# A minibinder at the strand edge of a GAF domain protein

Target, a GAF domain-containing protein from Nitrospirota: MRRDTAELNVIYEISKLLGSSLDIHRTLKMTMKFLCVFLDLKRATVALMEDSELVVRAAHGLSRGEIELGRYKKGEGVMGQVAKSGYPIVIPNIKDEPFFLNKTGARPDIGNEDVAFLCVPVKFGREILGVLSVDRPLESKGISLDDDLRLLKIVSALIAQAVRLHGQVQQEK

Starting minibinder, 81 residues long: MDDKVLILLRDKDGRGRLFPVRRDLDEEEREALLRQIIEFARANGRDPDALIRRLFDYLFPRFFSVDEESFFKLYDRVKRQ

The two are predicted to dock like this:
Amino acid sequence: MRRDTAELNVIYEISKLLGSSLDIHRTLKMTMKFLCVFLDLKRATVALMEDSELVVRAAHGLSRGEIELGRYKKGEGVMGQVAKSGYPIVIPNIKDEPFFLNKTGARPDIGNEDVAFLCVPVKFGREILGVLSVDRPLESKGISLDDDLRLLKIVSALIAQAVRLHGQVQQEK
Amino acid sequence: MDDKVLILLRDKDGRGRLFPVRRDLDEEEREALLRQIIEFARANGRDPDALIRRLFDYLFPRFFSVDEESFFKLYDRVKRQ
Repeated sequence: MRRDTAELNVIYEISKLLGSSLDIHRTLKMTMKFLCVFLDLKRATVALMEDSELVVRAAHGLSRGEIELGRYKKGEGVMGQVAKSGYPIVIPNIKDEPFFLNKTGARPDIGNEDVAFLCVPVKFGREILGVLSVDRPLESKGISLDDDLRLLKIVSALIAQAVRLHGQVQQEK
Repeated sequence: MDDKVLILLRDKDGRGRLFPVRRDLDEEEREALLRQIIEFARANGRDPDALIRRLFDYLFPRFFSVDEESFFKLYDRVKRQ
């Protein structure tokens, strides 16, 4: 599948979820699945800011137990640093960065695979609601981490809107 | 611009350095960035050629809208300094 077609498919499916679902957990879970399946990503994770701590709330490519280990204080690890700074962080190849903080335990083979790690903030206006991260295998030709960052920025904005709408519905009941 | 991205490179002791990169860096700013990365690589026993090649192959051409010849002409000039 061509990269631009895969990106359009992901955006289309996420837009449909926003238009048809009130279930934020299902929306986030399906979004992580769509990213991984359509873009050939190894893992995708979204963590939301709750009581000054990032907590993983949806993922694809992680077990339930691995998801439950994903908690980051602001400034802690790559996830916490993105939440603190509001700027994306790129690790060009995680095997070249041997002290990468792997709280979920989901990456037992760090030294054996060429994988980039990308983490972007989930922003609504100036408020950072969370972070979105992906593991990008570097095995095939035609990989562009900038293209990945651009798509993740779009998806993170959609996630931010979904999270904010969920919060509004909860307050109005 | 709000297009700043932080490239994380860690030394062998686990201390990370963030290299801020913006799409709108001019040539002088790109030279300063490359010099910082070369100095980091040398200080940590890493090959700067290999590191810059990886960043070019996966990130910089689309990020800076730069071709290979022009980029490595700049890199080679900076490396000699």

The site centred on a target strand, Ile89 to Ile91, which paired with the binder's first strand. Beyond it, the target presented Pro92 and the acidic Asp96 and Glu97. Another stretch, Leu138 to Lys153, offered hydrophobic side chains beside Asp146 and Asp147.

All structures and binding changes described here were computed predictions rather than laboratory observations. Each step made one or more swaps in the best binder so far, called the working design, and was judged against it.

## The paired strand and the acidic patches

Following the swaps of leucine 8 to methionine and alanine 50 to arginine, the complex showed improved predicted binding. On the binder's first strand, Met8 kept the backbone hydrogen bond to target Val90 and the contact with Ile91, while also reaching Val78 and Ile89. Arg50, in the second helix, only grazed target Asp96, and binder Arg54 gained a salt bridge to Asp114. The longer, flexible methionine may have fitted the hydrophobic surface better, although this step did not separate the swaps. Both were carried forward.

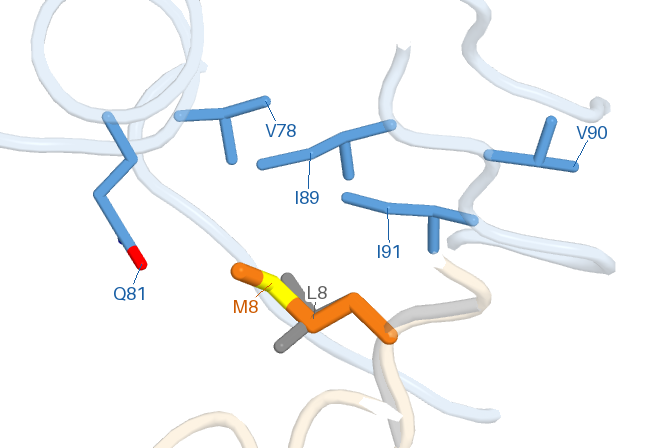
Leucine 8 to methionine, with the old side chain in gray, the new one in orange, and target Val78, Gln81, Ile89, Val90 and Ile91 in blue. Dashes in these pictures mark polar contacts in a single prediction; the text counts only contacts that most of the models share.

Aspartate 2 to glutamate and leucine 51 to arginine, when placed in the working design, shifted predicted binding unfavorably. Binder position 2 lost a glancing contact with target Lys153. Arg51 formed a new salt bridge from the second helix to target Glu97, but binder Arg46 lost its own, so one pairing apparently just replaced another. Binder Tyr58 also lost its hydrogen bond to the backbone of target Leu138. Neither swap was kept.

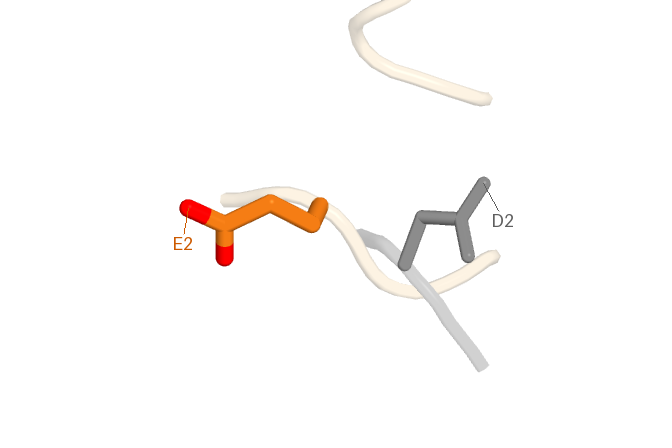
Aspartate 2 to glutamate, with no target residue near enough to be drawn.

With arginine 23 changed to glutamine and arginine 46 to glutamate, the binder's modelled grip was far looser than before. These loop arginines had formed salt bridges with target Asp146 and Glu97, respectively, and neither replacement held a lasting contact. The bridge from binder Arg54 to Asp114 disappeared too. Removing positive charge opposite both acidic patches probably explained the loss, and the variant was dropped.

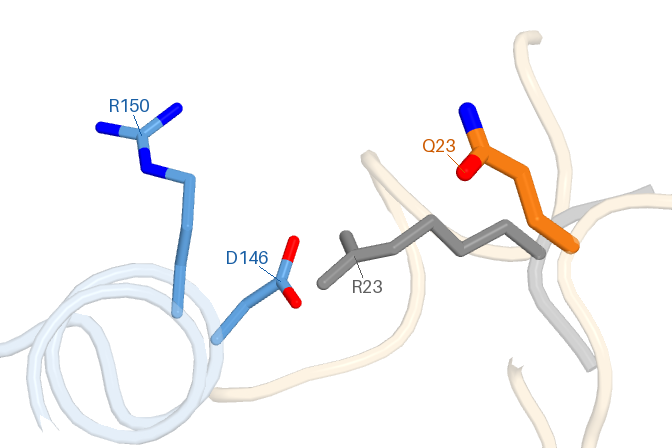
Arginine 23 to glutamine, beside target Asp146 and Arg150.

After the swaps of arginine 23 to lysine and arginine 62 to methionine, computed binding was severely impaired. Lys23 preserved the salt bridge to target Asp146. Met62, in the binder's third helix, lay against Asp146 but could not replace the arginine's charge pairing with Asp147. Binder Arg54, Tyr58 and Phe63 also lost contacts, although Met8 reached target Phe99. The working design stayed as it was.

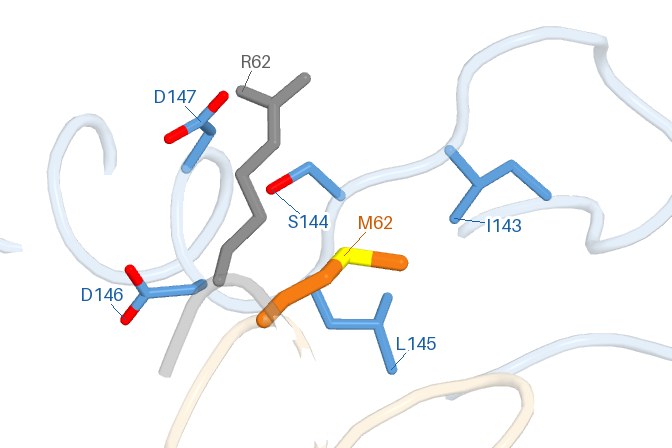
Arginine 62 to methionine, along target Ile143 to Asp147.

Pairing arginine 23 to lysine with arginine 50 to alanine instead left predicted binding about where it was. Lys23 again bridged to target Asp146, and Ala50 gave up only a marginal contact with Asp96. Unless the swaps offset each other, lysine was an adequate substitute, which pointed to position 62 as the source of the preceding loss and to Met8 as the source of the earlier gain. The working design retained both arginines.

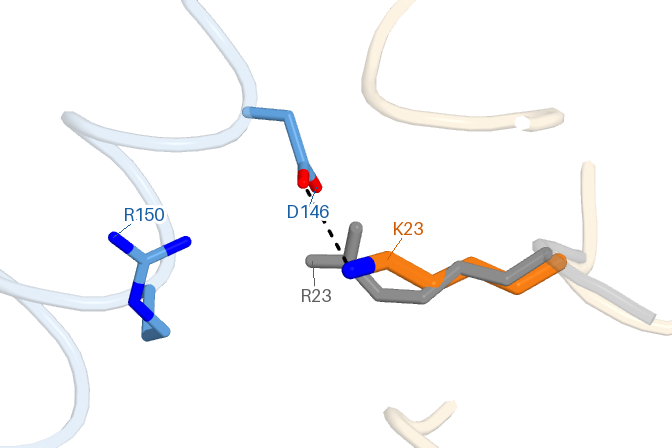
Arginine 23 to lysine, beside target Asp146 and Arg150.

## Around target Pro92 and Leu145

With leucine 55 changed to lysine and tyrosine 58 to arginine, the predicted grip was much looser. Binder Leu55 had rested on target Pro92. Tyr58, in the adjoining loop, had nestled against target Leu138, Ile143 and Leu145, with a backbone hydrogen bond to Leu145. The replacements merely brushed the target, and binder Arg54 lost its salt bridges. Charged side chains seemed poorly suited to these largely nonpolar surfaces, and both were discarded.

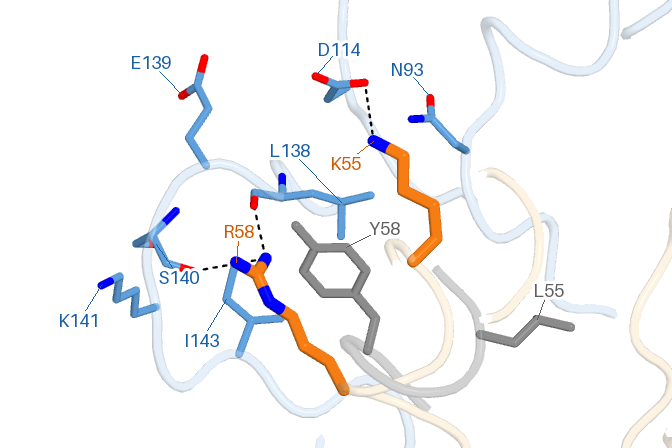
Tyrosine 58 to arginine and leucine 55 to lysine, with target residues including Asn93, Asp114, Leu138 and Ile143.

Following aspartate 3 to serine and isoleucine 7 to leucine, the complex showed impaired predicted binding. Binder position 3 lost a faint contact with target Lys153, while Leu7 sat on target Pro92 as isoleucine had. The contacts explained little. Weaker charge attraction or leucine's lower preference for strands could have contributed, and neither swap was retained.

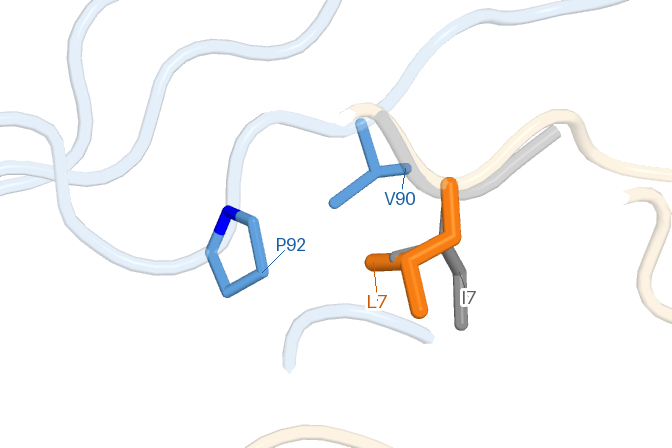
Isoleucine 7 to leucine, beside target Val90 and Pro92.

Arginine 10 to histidine and leucine 59 to glutamine, introduced together, moved computed binding in an unfavorable direction. On the first strand, His10 kept a backbone hydrogen bond to target Glu97, added a side-chain bond to it and touched Phe99. Gln59 left the leucine's place against target Leu145 and Asp146 for Ile143 and Ser144, and neighbouring binder Tyr58 lost contacts. Disturbed packing in this loop may have outweighed the new hydrogen bonds. The pair was set aside.

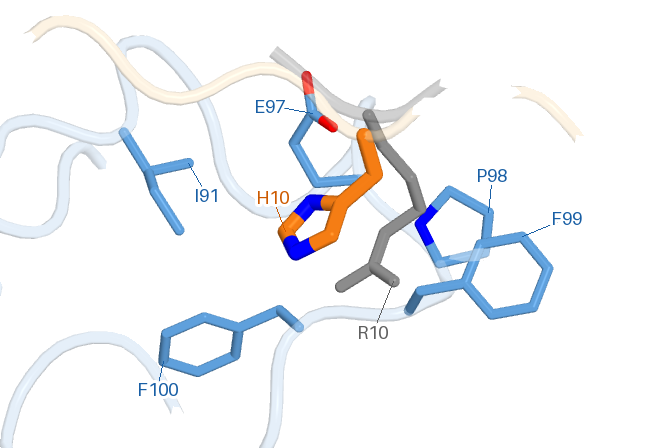
Arginine 10 to histidine, with target Ile91 and Glu97 to Phe100.

The variant combining aspartate 2 to glutamate with arginine 23 to leucine had a far looser modelled grip. Leu23 could not form the salt bridge to target Asp146, and Glu2 again lost touch with Lys153. Binder Leu59 lost its contact with Asp146, while Tyr58 traded a hydrogen bond for new packing. The earlier variant containing Glu2 had suffered less, suggesting that the charge at position 23 mattered. These swaps were also dropped.

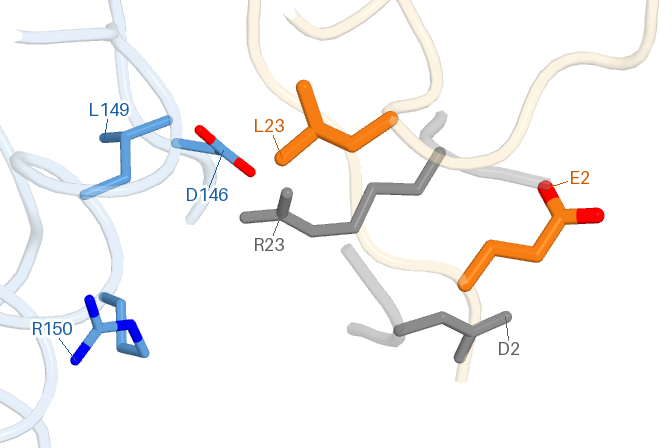
Arginine 23 to leucine and aspartate 2 to glutamate, with target Asp146, Leu149 and Arg150.

Following leucine 9 to phenylalanine and tyrosine 58 to histidine, predicted binding improved. Phe9 stayed on target Pro92, and aromatic rings often stack well on proline. His58 preserved the packing against target Leu138 and Leu145 and the backbone bond to Leu145. It also met Lys141 and hydrogen-bonded to the backbone of Ile143 instead of Leu138. Elsewhere, binder Arg46 gained a bond to the backbone of target Asp96. Either ring could have supplied the benefit, and both entered the working design.

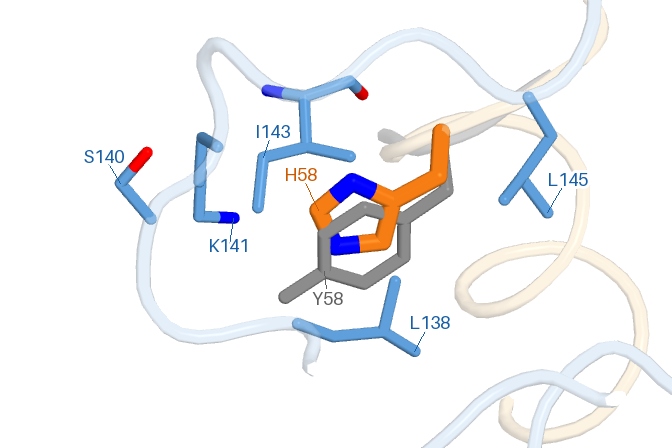
Tyrosine 58 to histidine, among target Leu138, Ser140, Lys141, Ile143 and Leu145.

## The binder's third helix, first strand and loops

Phenylalanine 64 to leucine, placed alone in the working design, shifted predicted binding favorably. Neither side chain made steady contact with the target from this third-helix position, though binder Val5 gained packing against target Pro88. The effect was presumably indirect, perhaps a small adjustment of the binder's fold. Leu64 was carried forward.

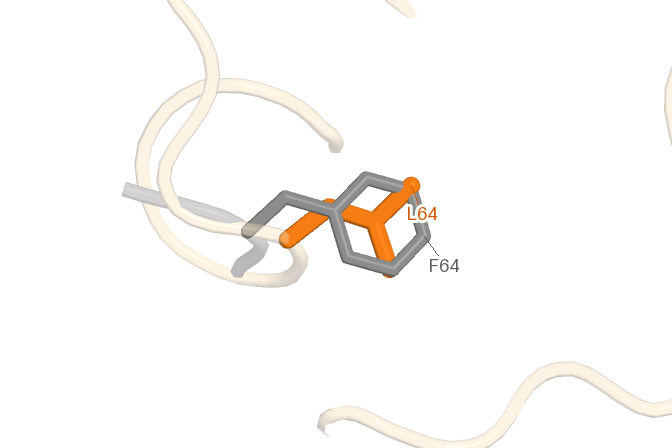
Phenylalanine 64 to leucine, with no target residue close enough to appear.

With leucine 6 changed to phenylalanine and proline 61 to glycine, the computed grip was looser than before. Phe6 maintained the contacts with target Tyr87 and Ile89 and the backbone pairing. However, binder Val5 lost contact with target Val90, and Arg50 lost a salt bridge it had by then formed with Asp96. The bulkier ring may have nudged the strand, or glycine may have loosened the third helix without touching the target. Neither was kept.

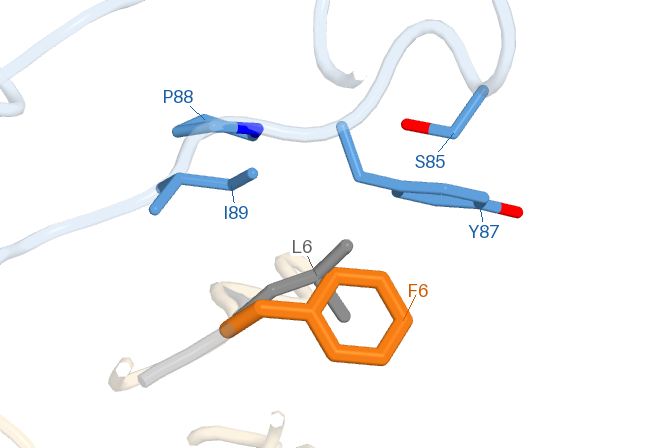
Leucine 6 to phenylalanine, beside target Ser85, Tyr87, Pro88 and Ile89.

After histidine 58 to valine and arginine 62 to glutamate, the complex showed greatly impaired predicted binding. Val58 touched target Pro92 and Leu145 but lacked the histidine's hydrogen bonds, and binder Leu55 and Leu59 lost their packing. Glu62 bonded to target Ser144, yet forfeited the bridge to Asp147 and brought negative charge to an acidic patch. Both changes plausibly hurt, and both were rejected.

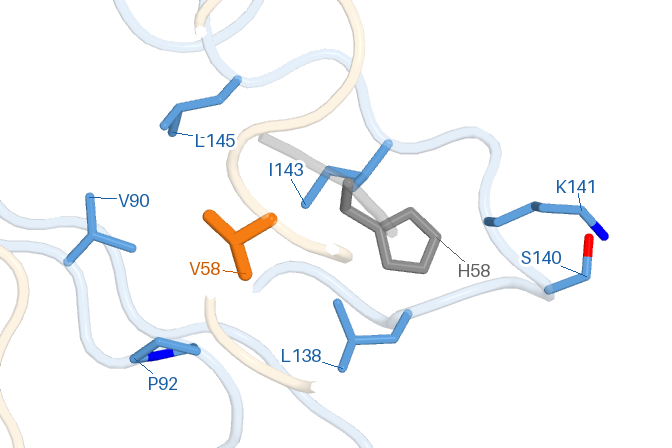
Histidine 58 to valine, with target residues including Pro92, Leu138, Ile143 and Leu145.

Leucine 6 to tyrosine and arginine 46 to lysine, placed in the working design, shifted modelled binding unfavorably. As with phenylalanine, position 6 kept its contacts while binder Val5 lost target Val90, again hinting that a ring fitted less well. Lys46, despite its charge, lost the bonds to target Asp96 and Glu97 and only skimmed Pro98, perhaps for want of arginine's reach. The working design was unchanged.

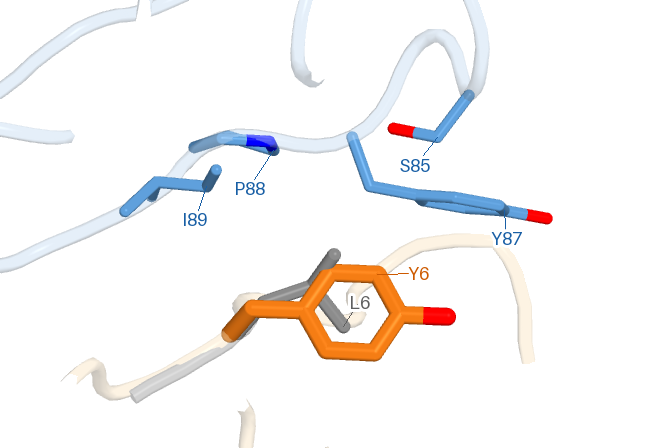
Leucine 6 to tyrosine, beside target Ser85, Tyr87, Pro88 and Ile89.

The variant carrying phenylalanine 9 to alanine and arginine 46 to phenylalanine had a far looser predicted grip. Ala9 no longer reached target Pro92, and Phe46 offered neither charge nor side-chain hydrogen bonds to Asp96 and Glu97. Losing nonpolar and polar anchors together probably accounted for the large decline, and the swaps were discarded.

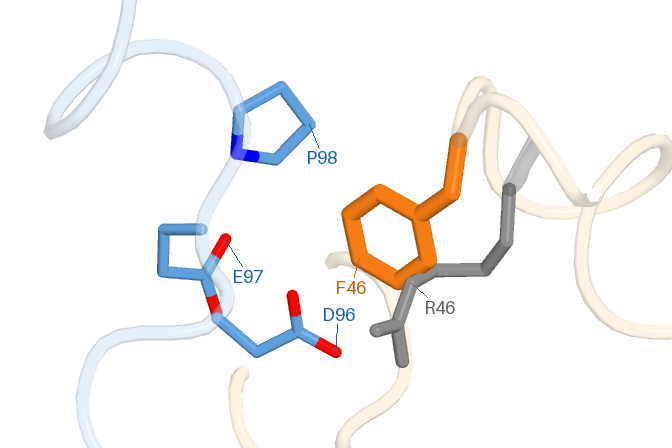
Arginine 46 to phenylalanine, near target Asp96, Glu97 and Pro98.

## The interface as a whole

The best design carried Met8, Phe9, Arg50, His58 and Leu64. Its predicted binding was far better than that of the starting binder, and its interface was modelled with confidence.

Final sequence: MDDKVLIMFRDKDGRGRLFPVRRDLDEEEREALLRQIIEFARANGRDPDRLIRRLFDHLFPRFLSVDEESFFKLYDRVKRQ

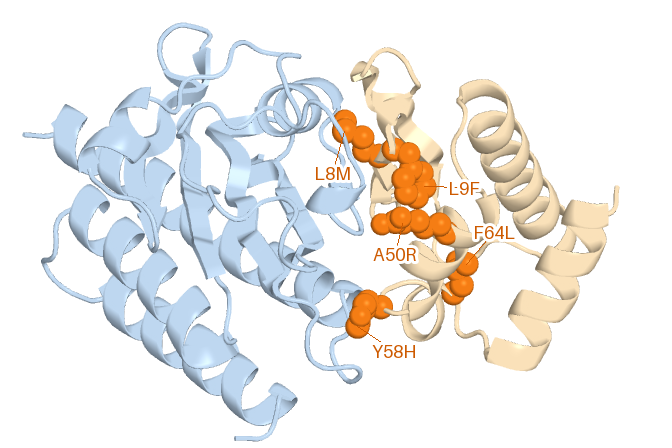
The whole final complex, with the target in pale blue, the binder in pale orange and side chains that differ from the start as orange spheres.

The predictions favored a hydrophobic binder strand at positions 5 to 9, paired with the backbone of target Pro88 and Val90. Its best version had leucine at 6, isoleucine at 7, methionine at 8 reaching toward target Val78, and phenylalanine at 9 joining Leu55 on target Pro92. Near target Leu145, they favored a hydrogen-bonding ring at binder position 58 and leucine at 59. Away from the interface, leucine was preferred to phenylalanine at 64.

They also favored positive charge facing the target's acids: arginine or probably lysine at binder position 23 for Asp146, and arginine at 46 for Glu97, at 54 for Asp96 and Asp114, and at 62 for Asp147. Changes to avoid included neutral or acidic residues at 23, 46 and 62, lysine at 55, arginine or valine at 58, glutamine at 59, alanine at 9 and aromatic rings at 6. Since only the swap at 64 was tested alone, the other preferences remained inferences from paired swaps and modelled contacts.